# Mutating a nanobody against ribulose-phosphate 3-epimerase

The target is a bacterial ribulose-phosphate 3-epimerase.

Target sequence: MLNSKILIAPSILSADFSDLKNEIKKVEDAGADWIHVDVMDGSFVPNITIGAPVVKCIRKITKLPLDVHLMIVDPDKHIKDFASAGADIITVHAEACKHLQRTLALIKEFGCKAGVSFNPHTPVDLLKYVLEIVDLVLLMTVNPGFGGQTFISSVVPKISEVKKMFQDANLTEKYIEVDGGINTNTAPIVRSAGANVLVAGNAIYGLKTQSEIQQTINKMKA

Starting nanobody, numbered sequentially along the chain: QVQLQESGGGLVQPGGSLRLSCAASGSIFEIYSMGWYRQVPGKERELVATISDSGSTYFADSARGRFTISRGNAKNTVYLQMNNLKPEDTAVYYCWSNPDGPFEFKTWGQGTQVTVSS

Modelled complex:
Amino acid sequence: MLNSKILIAPSILSADFSDLKNEIKKVEDAGADWIHVDVMDGSFVPNITIGAPVVKCIRKITKLPLDVHLMIVDPDKHIKDFASAGADIITVHAEACKHLQRTLALIKEFGCKAGVSFNPHTPVDLLKYVLEIVDLVLLMTVNPGFGGQTFISSVVPKISEVKKMFQDANLTEKYIEVDGGINTNTAPIVRSAGANVLVAGNAIYGLKTQSEIQQTINKMKA
Amino acid sequence: QVQLQESGGGLVQPGGSLRLSCAASGSIFEIYSMGWYRQVPGKERELVATISDSGSTYFADSARGRFTISRGNAKNTVYLQMNNLKPEDTAVYYCWSNPDGPFEFKTWGQGTQVTVSS
Repeated sequence: MLNSKILIAPSILSADFSDLKNEIKKVEDAGADWIHVDVMDGSFVPNITIGAPVVKCIRKITKLPLDVHLMIVDPDKHIKDFASAGADIITVHAEACKHLQRTLALIKEFGCKAGVSFNPHTPVDLLKYVLEIVDLVLLMTVNPGFGGQTFISSVVPKISEVKKMFQDANLTEKYIEVDGGINTNTAPIVRSAGANVLVAGNAIYGLKTQSEIQQTINKMKA
Repeated sequence: QVQLQESGGGLVQPGGSLRLSCAASGSIFEIYSMGWYRQVPGKERELVATISDSGSTYFADSARGRFTISRGNAKNTVYLQMNNLKPEDTAVYYCWSNPDGPFEFKTWGQGTQVTVSS
């Protein structure tokens, strides 16, 4: 495994936006490692969610790493604002970047770790040209745009493909993240394939108590 | 962990100049980028300037034309030259660095006070 530690990143897309302070504290106290923030523009995906002003507020609530996932067209225009808002990681979609290497460099120039995401149908072959600069690869296990969707198992071999690319290049300190339909049933599958960051929305925020959330987080790490 | 040591802050009259410096130590990775934020009490922190290891720079509109940023020969030190200082530039200035590795997130210095007043 590239990193022996499994990280859990609850997606606030499934949280109560009217009460983000308590929603974030709840998962942090339950042992979450990162906070995953899904930014959607209504153009790359059908929904519109939240922007940099909300990330700025979240930064005041928690010291946890802010894992910002930009499901937007023309991401270069917005990287500065999300970095200034307090993002620790900024992930862009490969399908949205005309100049992926330049975009990854720009993220890092503004002080963030650089991530690239792939929709379920998108091959990961282009990664071979950005393996050293990228810090994180996010493989969508659902089509992006909505929470609560069912895990697409045909993405699992792609997780192993990315792990092998990094191993063959001796780049063992990288993140492989998965997002979509991740729960206690699918977590073992994606971990075994090589993912070390697991994004979960409904599986975490659908639970009623901190104790249940903690147990679920621990089970997904097992 | 990277440790950042800032220096060069102080009291200056309007129109004056200051040079801030920041040295990074303790990282096992090269530093990909460095820069400066500032914070006025009671207000949110704002980005002032960035510089990458390749020399690419960015300046906020409030700083462009008056401030310059450079890296030292070893690339682990950053300098912010601040000219034509205004009372609005009064703030705590924080250095930050982004190490070239996925597991070390951006780190911050403790800050240095810049005060522009008569």

All structures and binding effects here come from computation, not from experiment.

1. The binder receives Asn98Leu and Lys106Arg, both in CDR3. Asn98 hydrogen-bonds to the target's Lys113 and the backbone of Lys108 and Cys112, while Lys106 rests against Gly111. The pair is predicted to strengthen binding, and this mutant becomes the working design. Leu98 lies against target Lys108, Gly111, Cys112 and Lys113, and Arg106 adds hydrogen bonds to the backbone of Ala83, Ala87 and Phe110. Leucine may suit the nonpolar stems of the lysines, and arginine is well equipped to bond with carbonyls, but either could explain the gain.

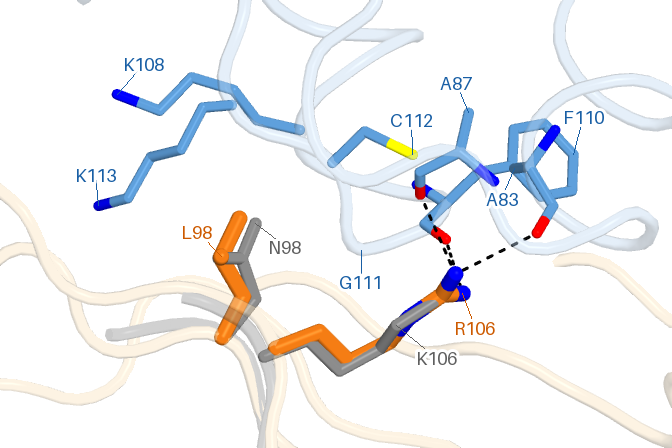
Asn98Leu and Lys106Arg near target Ala83, Ala87, Lys108 and Phe110 to Lys113, with old side chains gray, new ones orange and target residues blue. Here and below, any dashes link polar atoms that lie close in one sampled model; some don't hold up in repeat predictions, and the text doesn't count them.

2. The binder is altered by Tyr32Arg in CDR1 and Phe103Ile in CDR3. Tyr32 leans on target Lys108 and Glu109, and Phe103 on Tyr175. The modelled grip is greatly loosened, and the working design stands. No reliable bound arrangement emerges, so the cause is uncertain: arginine may be repelled by Lys108, or isoleucine may replace the ring poorly.

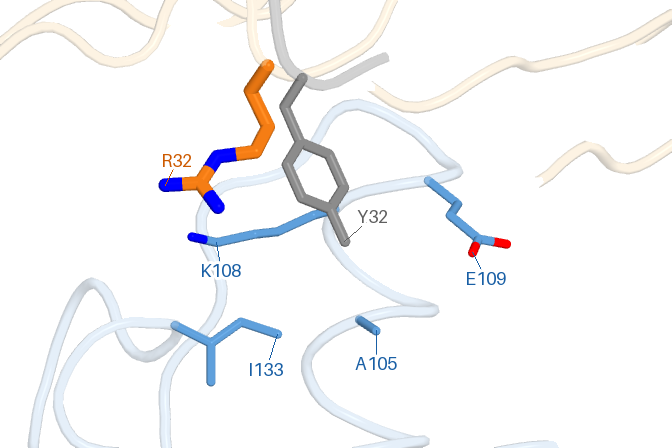
Tyr32Arg beside target Ala105, Lys108, Glu109 and Ile133.

3. Trp96Leu and Arg106Val both change CDR3. Trp96 covers target Phe110 and Gly111, and Arg106 bonds to the nearby target backbone. With these in the sequence, expected affinity is far lower, and both are dropped. The binder cannot be placed with confidence. Shrinking two neighboring side chains plausibly leaves the surface around Gly111 poorly covered.

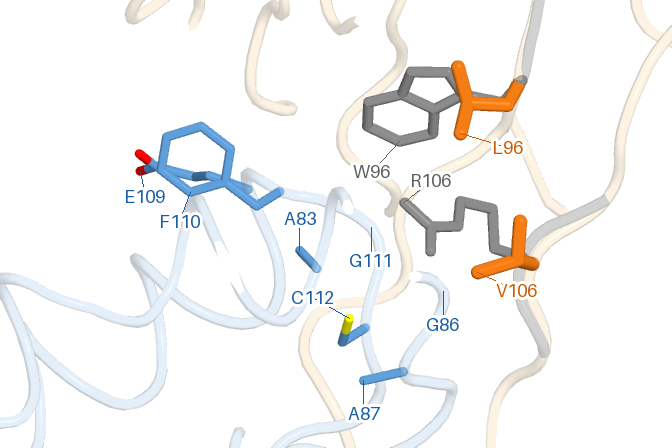
Trp96Leu and Arg106Val, overlaid on the earlier pose, near target Ala83, Ala87, Phe110 and Gly111.

4. Leu98Tyr replaces the CDR3 leucine that touches target Lys108, Gly111, Cys112 and Lys113. Predicted engagement falls sharply, so leucine stays. The model gives no trustworthy complex, but this single mutation suggests that a site which accepts asparagine and leucine lacks room for a long, rigid ring.

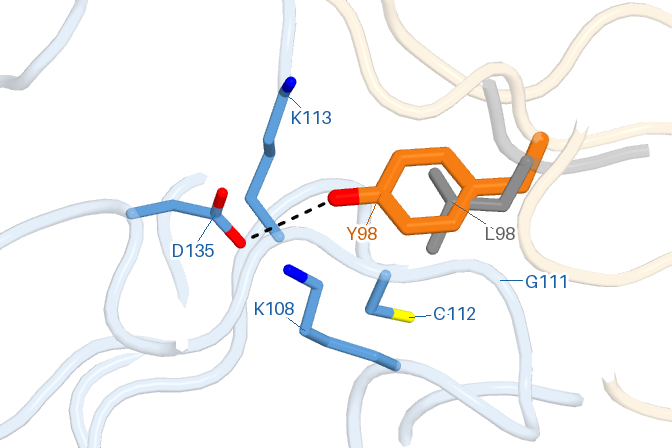
Leu98Tyr among target Lys108, Gly111, Cys112, Lys113 and Asp135.

5. Ser52Asp in CDR2 is paired with Pro102Thr in CDR3. Ser52 touches target Glu109, and Pro102 touches Glu173. This mutant likely ranks far below the working design and is set aside. Thr102 makes a backbone hydrogen bond to target Lys113, but Asp52 puts a negative charge close to Glu109. Repulsion is the probable cause, though threonine may contribute.

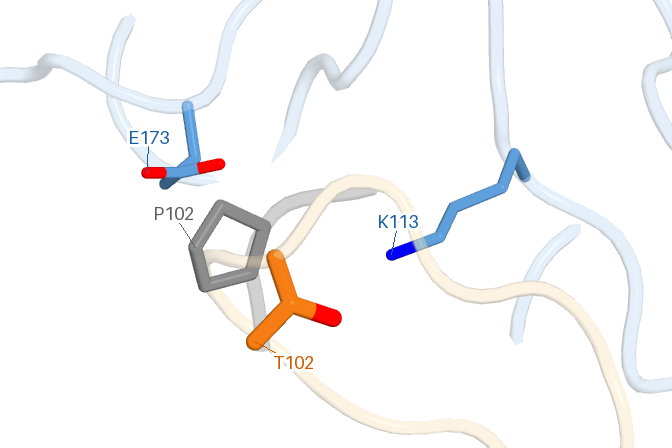
Pro102Thr with target Lys113 and Glu173.

6. The mutations are Tyr58His in CDR2 and Pro102Ala in CDR3. Tyr58 lies against target Lys80 and Phe110, and Pro102 against Glu173. The variant is a stronger predicted binder and becomes the working design. His58 keeps the Phe110 contact and hydrogen-bonds to Glu109, while the binder's Phe59 backbone bonds to target Lys80. Ala102 bonds to target Lys113 through its backbone, as the binder's Gly101 did before. The compact, polar histidine ring may fit better here, although the two mutations cannot be separated.

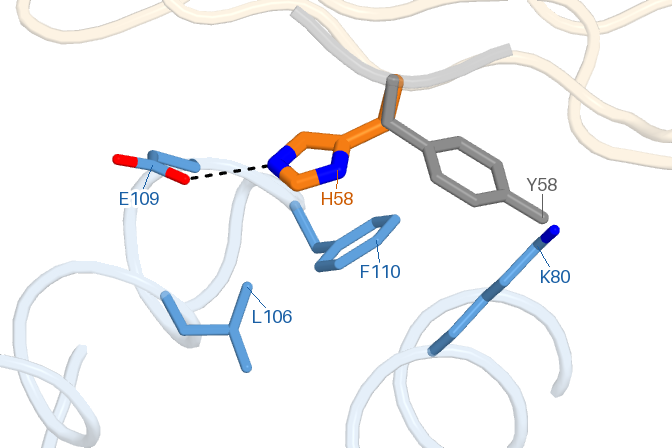
Tyr58His near target Lys80, Leu106, Glu109 and Phe110.

7. Phe103Leu and Phe105Trp exchange two CDR3 rings. Phe103 now touches target Trp34, Ile89, Lys113, Asp135 and Tyr175, with a backbone bond to Glu173. Phe105 sits among Trp34, Pro65, Asp88, Ile89 and Lys113. The pair leaves computed binding about as it is and is not kept. Leu103 reaches only Glu173 and Tyr175, Trp105 retains all its partners but Asp88, and the binder's Arg106 forms a salt bridge with that aspartate. This largely hydrophobic patch seems to tolerate some reshaping.

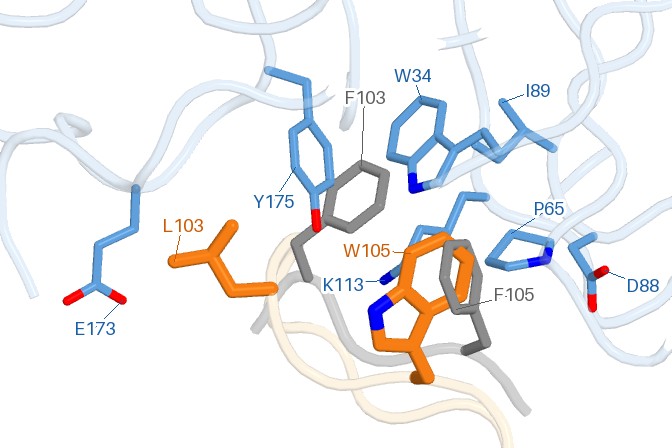
Phe103Leu and Phe105Trp with target Trp34, Pro65, Ile89, Glu173 and Tyr175.

8. The binder takes His58Arg and Ala102Pro. His58 bonds to target Glu109 and touches Phe110, while the Ala102 backbone bonds to Lys113. The predicted grip is loosened, so neither is retained. Arg58 forms a salt bridge with Glu109 and touches Leu106 and Phe110, but the binder's Tyr32 and Ser33 lose their packing against Glu109. Pro102 returns to Glu173 and gives up the Lys113 bond. Arginine may displace its neighbors, or proline may constrain the loop unfavorably.

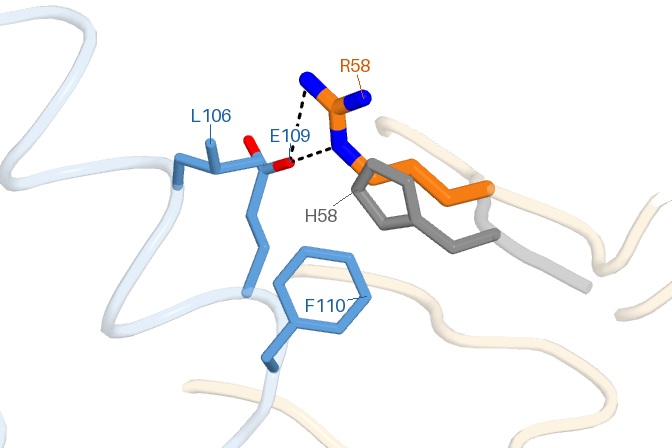
His58Arg near target Leu106, Glu109 and Phe110.

9. Tyr32Lys accompanies Arg106Ile. Tyr32 contacts target Lys108 and Glu109, and Arg106 bonds to the backbone of Ala83, Ala87 and Phe110. Expected affinity is essentially unchanged, and the working design stays. Lys32 still touches Lys108, while Ile106 touches only Gly111. Arginine's hydrogen bonds thus appear dispensable in this combination, and positive charge at 32 is tolerated. In hindsight, Phe103Ile and Trp96Leu look the likelier culprits in mutants 2 and 3.

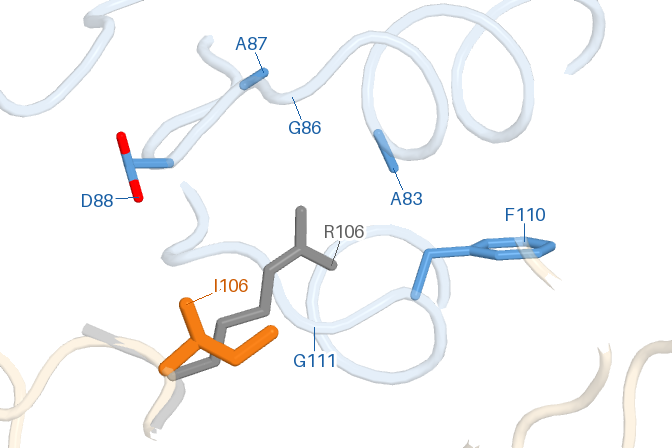
Arg106Ile near target Ala83, Ala87, Phe110 and Gly111.

10. Tyr32Gly removes the ring beside target Lys108 and Glu109, while Gly101Tyr enlarges a CDR3 residue that only grazes Glu173. Modelled engagement is comparable to the working design's, and neither is adopted. Gly32 makes no lasting contact. Tyr101 lies against Glu173, hydrogen-bonds to it, and bonds through its backbone to Lys113, but the binder's Asp100 loses its salt bridge to target Lys108. Gains and losses may cancel.

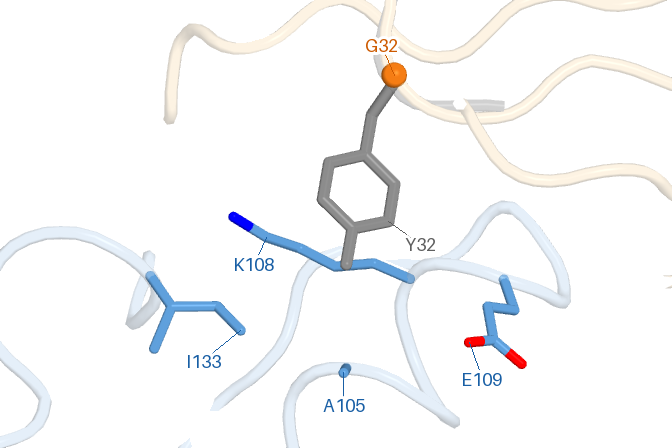
Tyr32Gly beside target Ala105, Lys108, Glu109 and Ile133.

11. His58Trp is combined with Phe105Val. His58 meets target Glu109 and Phe110, and Phe105 fills the patch around Trp34 and Ile89. The mutant likely ranks below the working design and is discarded. Trp58 touches Lys80 and Phe110 but makes no bond to Glu109, and the binder's Phe59 loses its bond to Lys80. Val105 reaches only Pro65 and Asp88, apparently too short to fill the patch. Either loss could account for the decline.

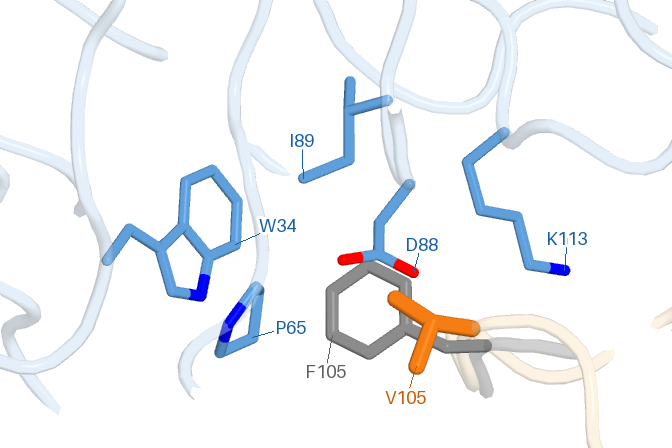
Phe105Val among target Trp34, Pro65, Asp88, Ile89 and Lys113.

12. Gly101His changes the CDR3 glycine that brushes target Glu173. This variant is predicted to be a stronger binder and becomes the working design. His101 rests against Glu173, hydrogen-bonds to it, and bonds through its backbone to Lys113. The binder's Ala102 and Phe103 give up backbone bonds, and Ala102 settles against target Asp135 and Lys174. A hydrogen-bonding ring probably suits the glutamate. Tyr101 made the same contacts, so the accompanying loss of Tyr32 may have masked a benefit in mutant 10.

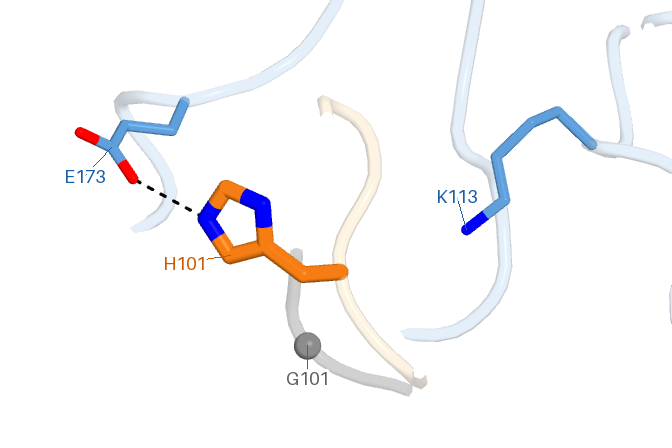
Gly101His with target Lys113 and Glu173.

13. Ser52Ala and Asp100Thr alter a serine that now just skims target Glu109 and a CDR3 aspartate that forms a salt bridge with Lys108. They leave predicted binding much as it is and are not carried forward. Ala52 stays marginal, Thr100 makes only glancing contacts, and the binder's Ser56 gains a hydrogen bond to Glu109. The lost salt bridge seems either to be worth little or to be compensated.

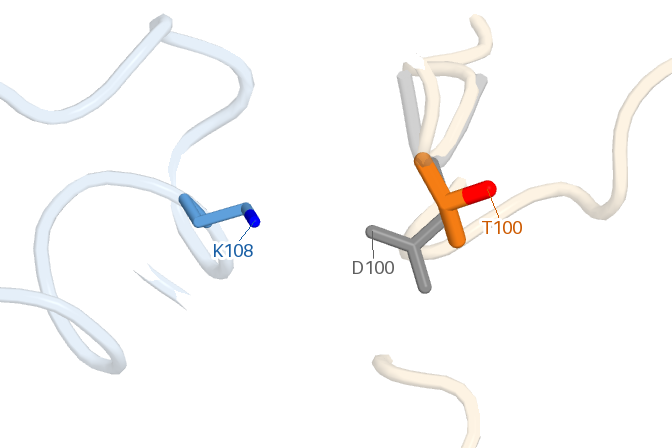
Asp100Thr beside target Lys108.

14. The binder is altered by Ser56Thr in CDR2 and Asp100Thr. Ser56 is at the fringe of target Glu109, and Asp100 pairs with Lys108. The computed grip stays about the same, as does the working design. Thr56 settles against Glu109 while the binder's Tyr32 and Ser33 lose their packing there. The Lys108 salt bridge again disappears without evident cost, perhaps because water competes for such surface charges.

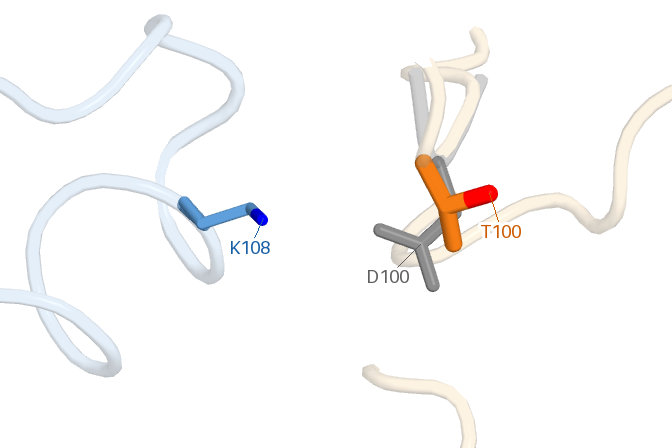
Asp100Thr and its target neighbor Lys108.

15. Ser56Arg lengthens the serine that grazes target Glu109. Expected affinity is about unchanged, so serine remains. Arg56 forms a salt bridge with Glu109, but the binder's Tyr32 loses contact with that glutamate. The new pairing may simply replace an existing interaction.

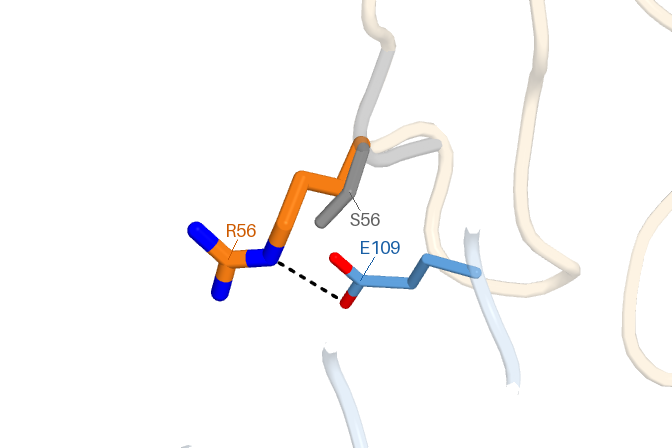
Ser56Arg beside target Glu109.

16. Ser52Ala, on its own, removes a hydroxyl at the edge of target Glu109. Modelled engagement matches that of the working design, which is retained. Ala52 hardly meets Glu109, and the binder's Ser56 hydrogen-bonds to it. The hydroxyl at 52 appears unnecessary.

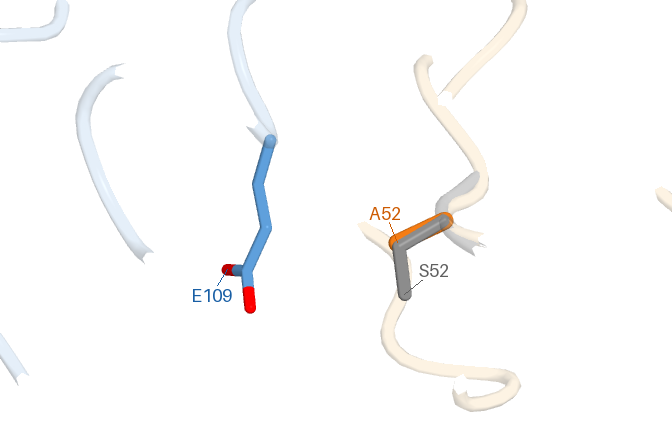
Ser52Ala beside target Glu109.

17. Ser56Thr, on its own, adds a methyl group to the serine bordering target Glu109. The mutant likely ranks alongside the working design and is not kept. Thr56 makes fuller contact with Glu109, but a little more packing against a charged side chain evidently offers little.

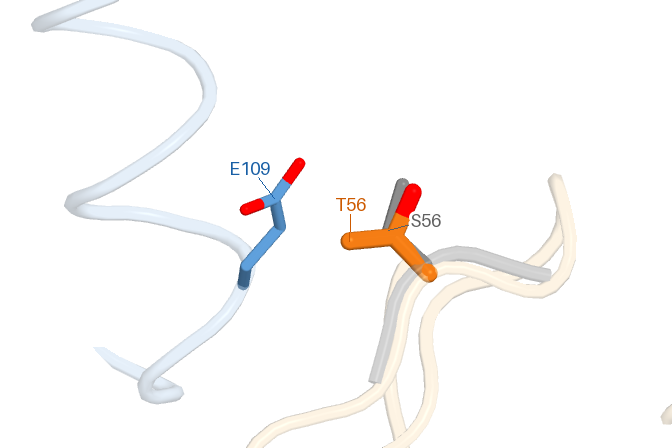
Ser56Thr beside target Glu109.

18. Ala102Asn and Phe105Tyr both change CDR3. Ala102 touches target Asp135 and Lys174, and Phe105 occupies the patch formed by Trp34, Pro65, Asp88, Ile89 and Lys113. The variant is a far weaker predicted binder and is rejected. No dependable bound structure is available to explain this. Since tryptophan is tolerated at 105, size alone is an unlikely cause; the tyrosine hydroxyl may be badly placed, or asparagine may disturb the loop.

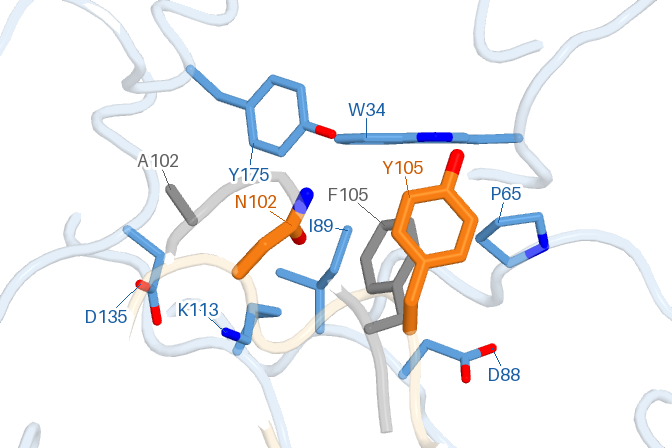
Ala102Asn and Phe105Tyr, overlaid on the earlier pose, near target Trp34, Pro65, Ile89, Lys113 and Asp135.

The best design overall is mutant 12, carrying Tyr58His, Asn98Leu, Gly101His, Pro102Ala and Lys106Arg. It is predicted to bind far better than the starting nanobody, with a confidently modelled interface.

Final sequence: QVQLQESGGGLVQPGGSLRLSCAASGSIFEIYSMGWYRQVPGKERELVATISDSGSTHFADSARGRFTISRGNAKNTVYLQMNNLKPEDTAVYYCWSLPDHAFEFRTWGQGTQVTVSS

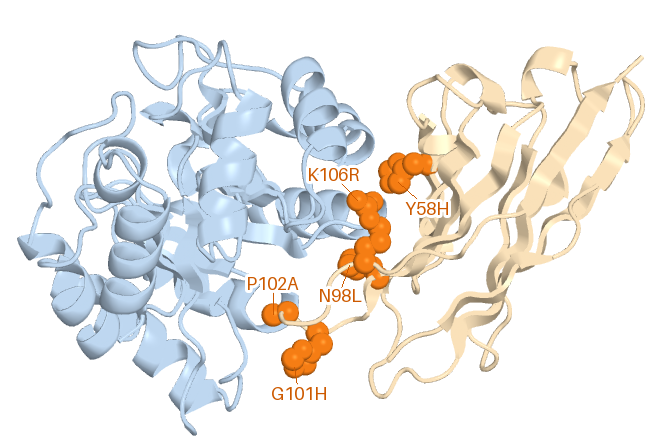
The whole final complex, with the target pale blue, the binder pale orange and the side chains that differ from the start as orange spheres.

The predictions favor a binder that covers the target from Lys108 to Lys113 and extends toward Trp34 and Glu173. Target Phe110 is met by the binder's Leu47, Thr50, His58 and Trp96, and Lys113 by backbone hydrogen bonds from binder positions 99, 101 and 104. The preferred side chains are a medium-sized one such as leucine at 98, histidine at 101 facing Glu173, and large hydrophobic rings at 96 and 105. Position 103 takes phenylalanine or leucine. Histidine at 58, alanine at 102 and arginine at 106 are also favored, though each helped only as part of a pair. Positions 32, 56 and 100 are permissive, and added salt bridges to Glu109 bring no predicted gain.

The clearest thing to avoid is tyrosine at 98. Paired mutations also argue, less firmly, against negative charge at 52, bulkier residues at 58, anything but alanine at 102, isoleucine at 103, tyrosine at 105, and smaller side chains at 96 or 105.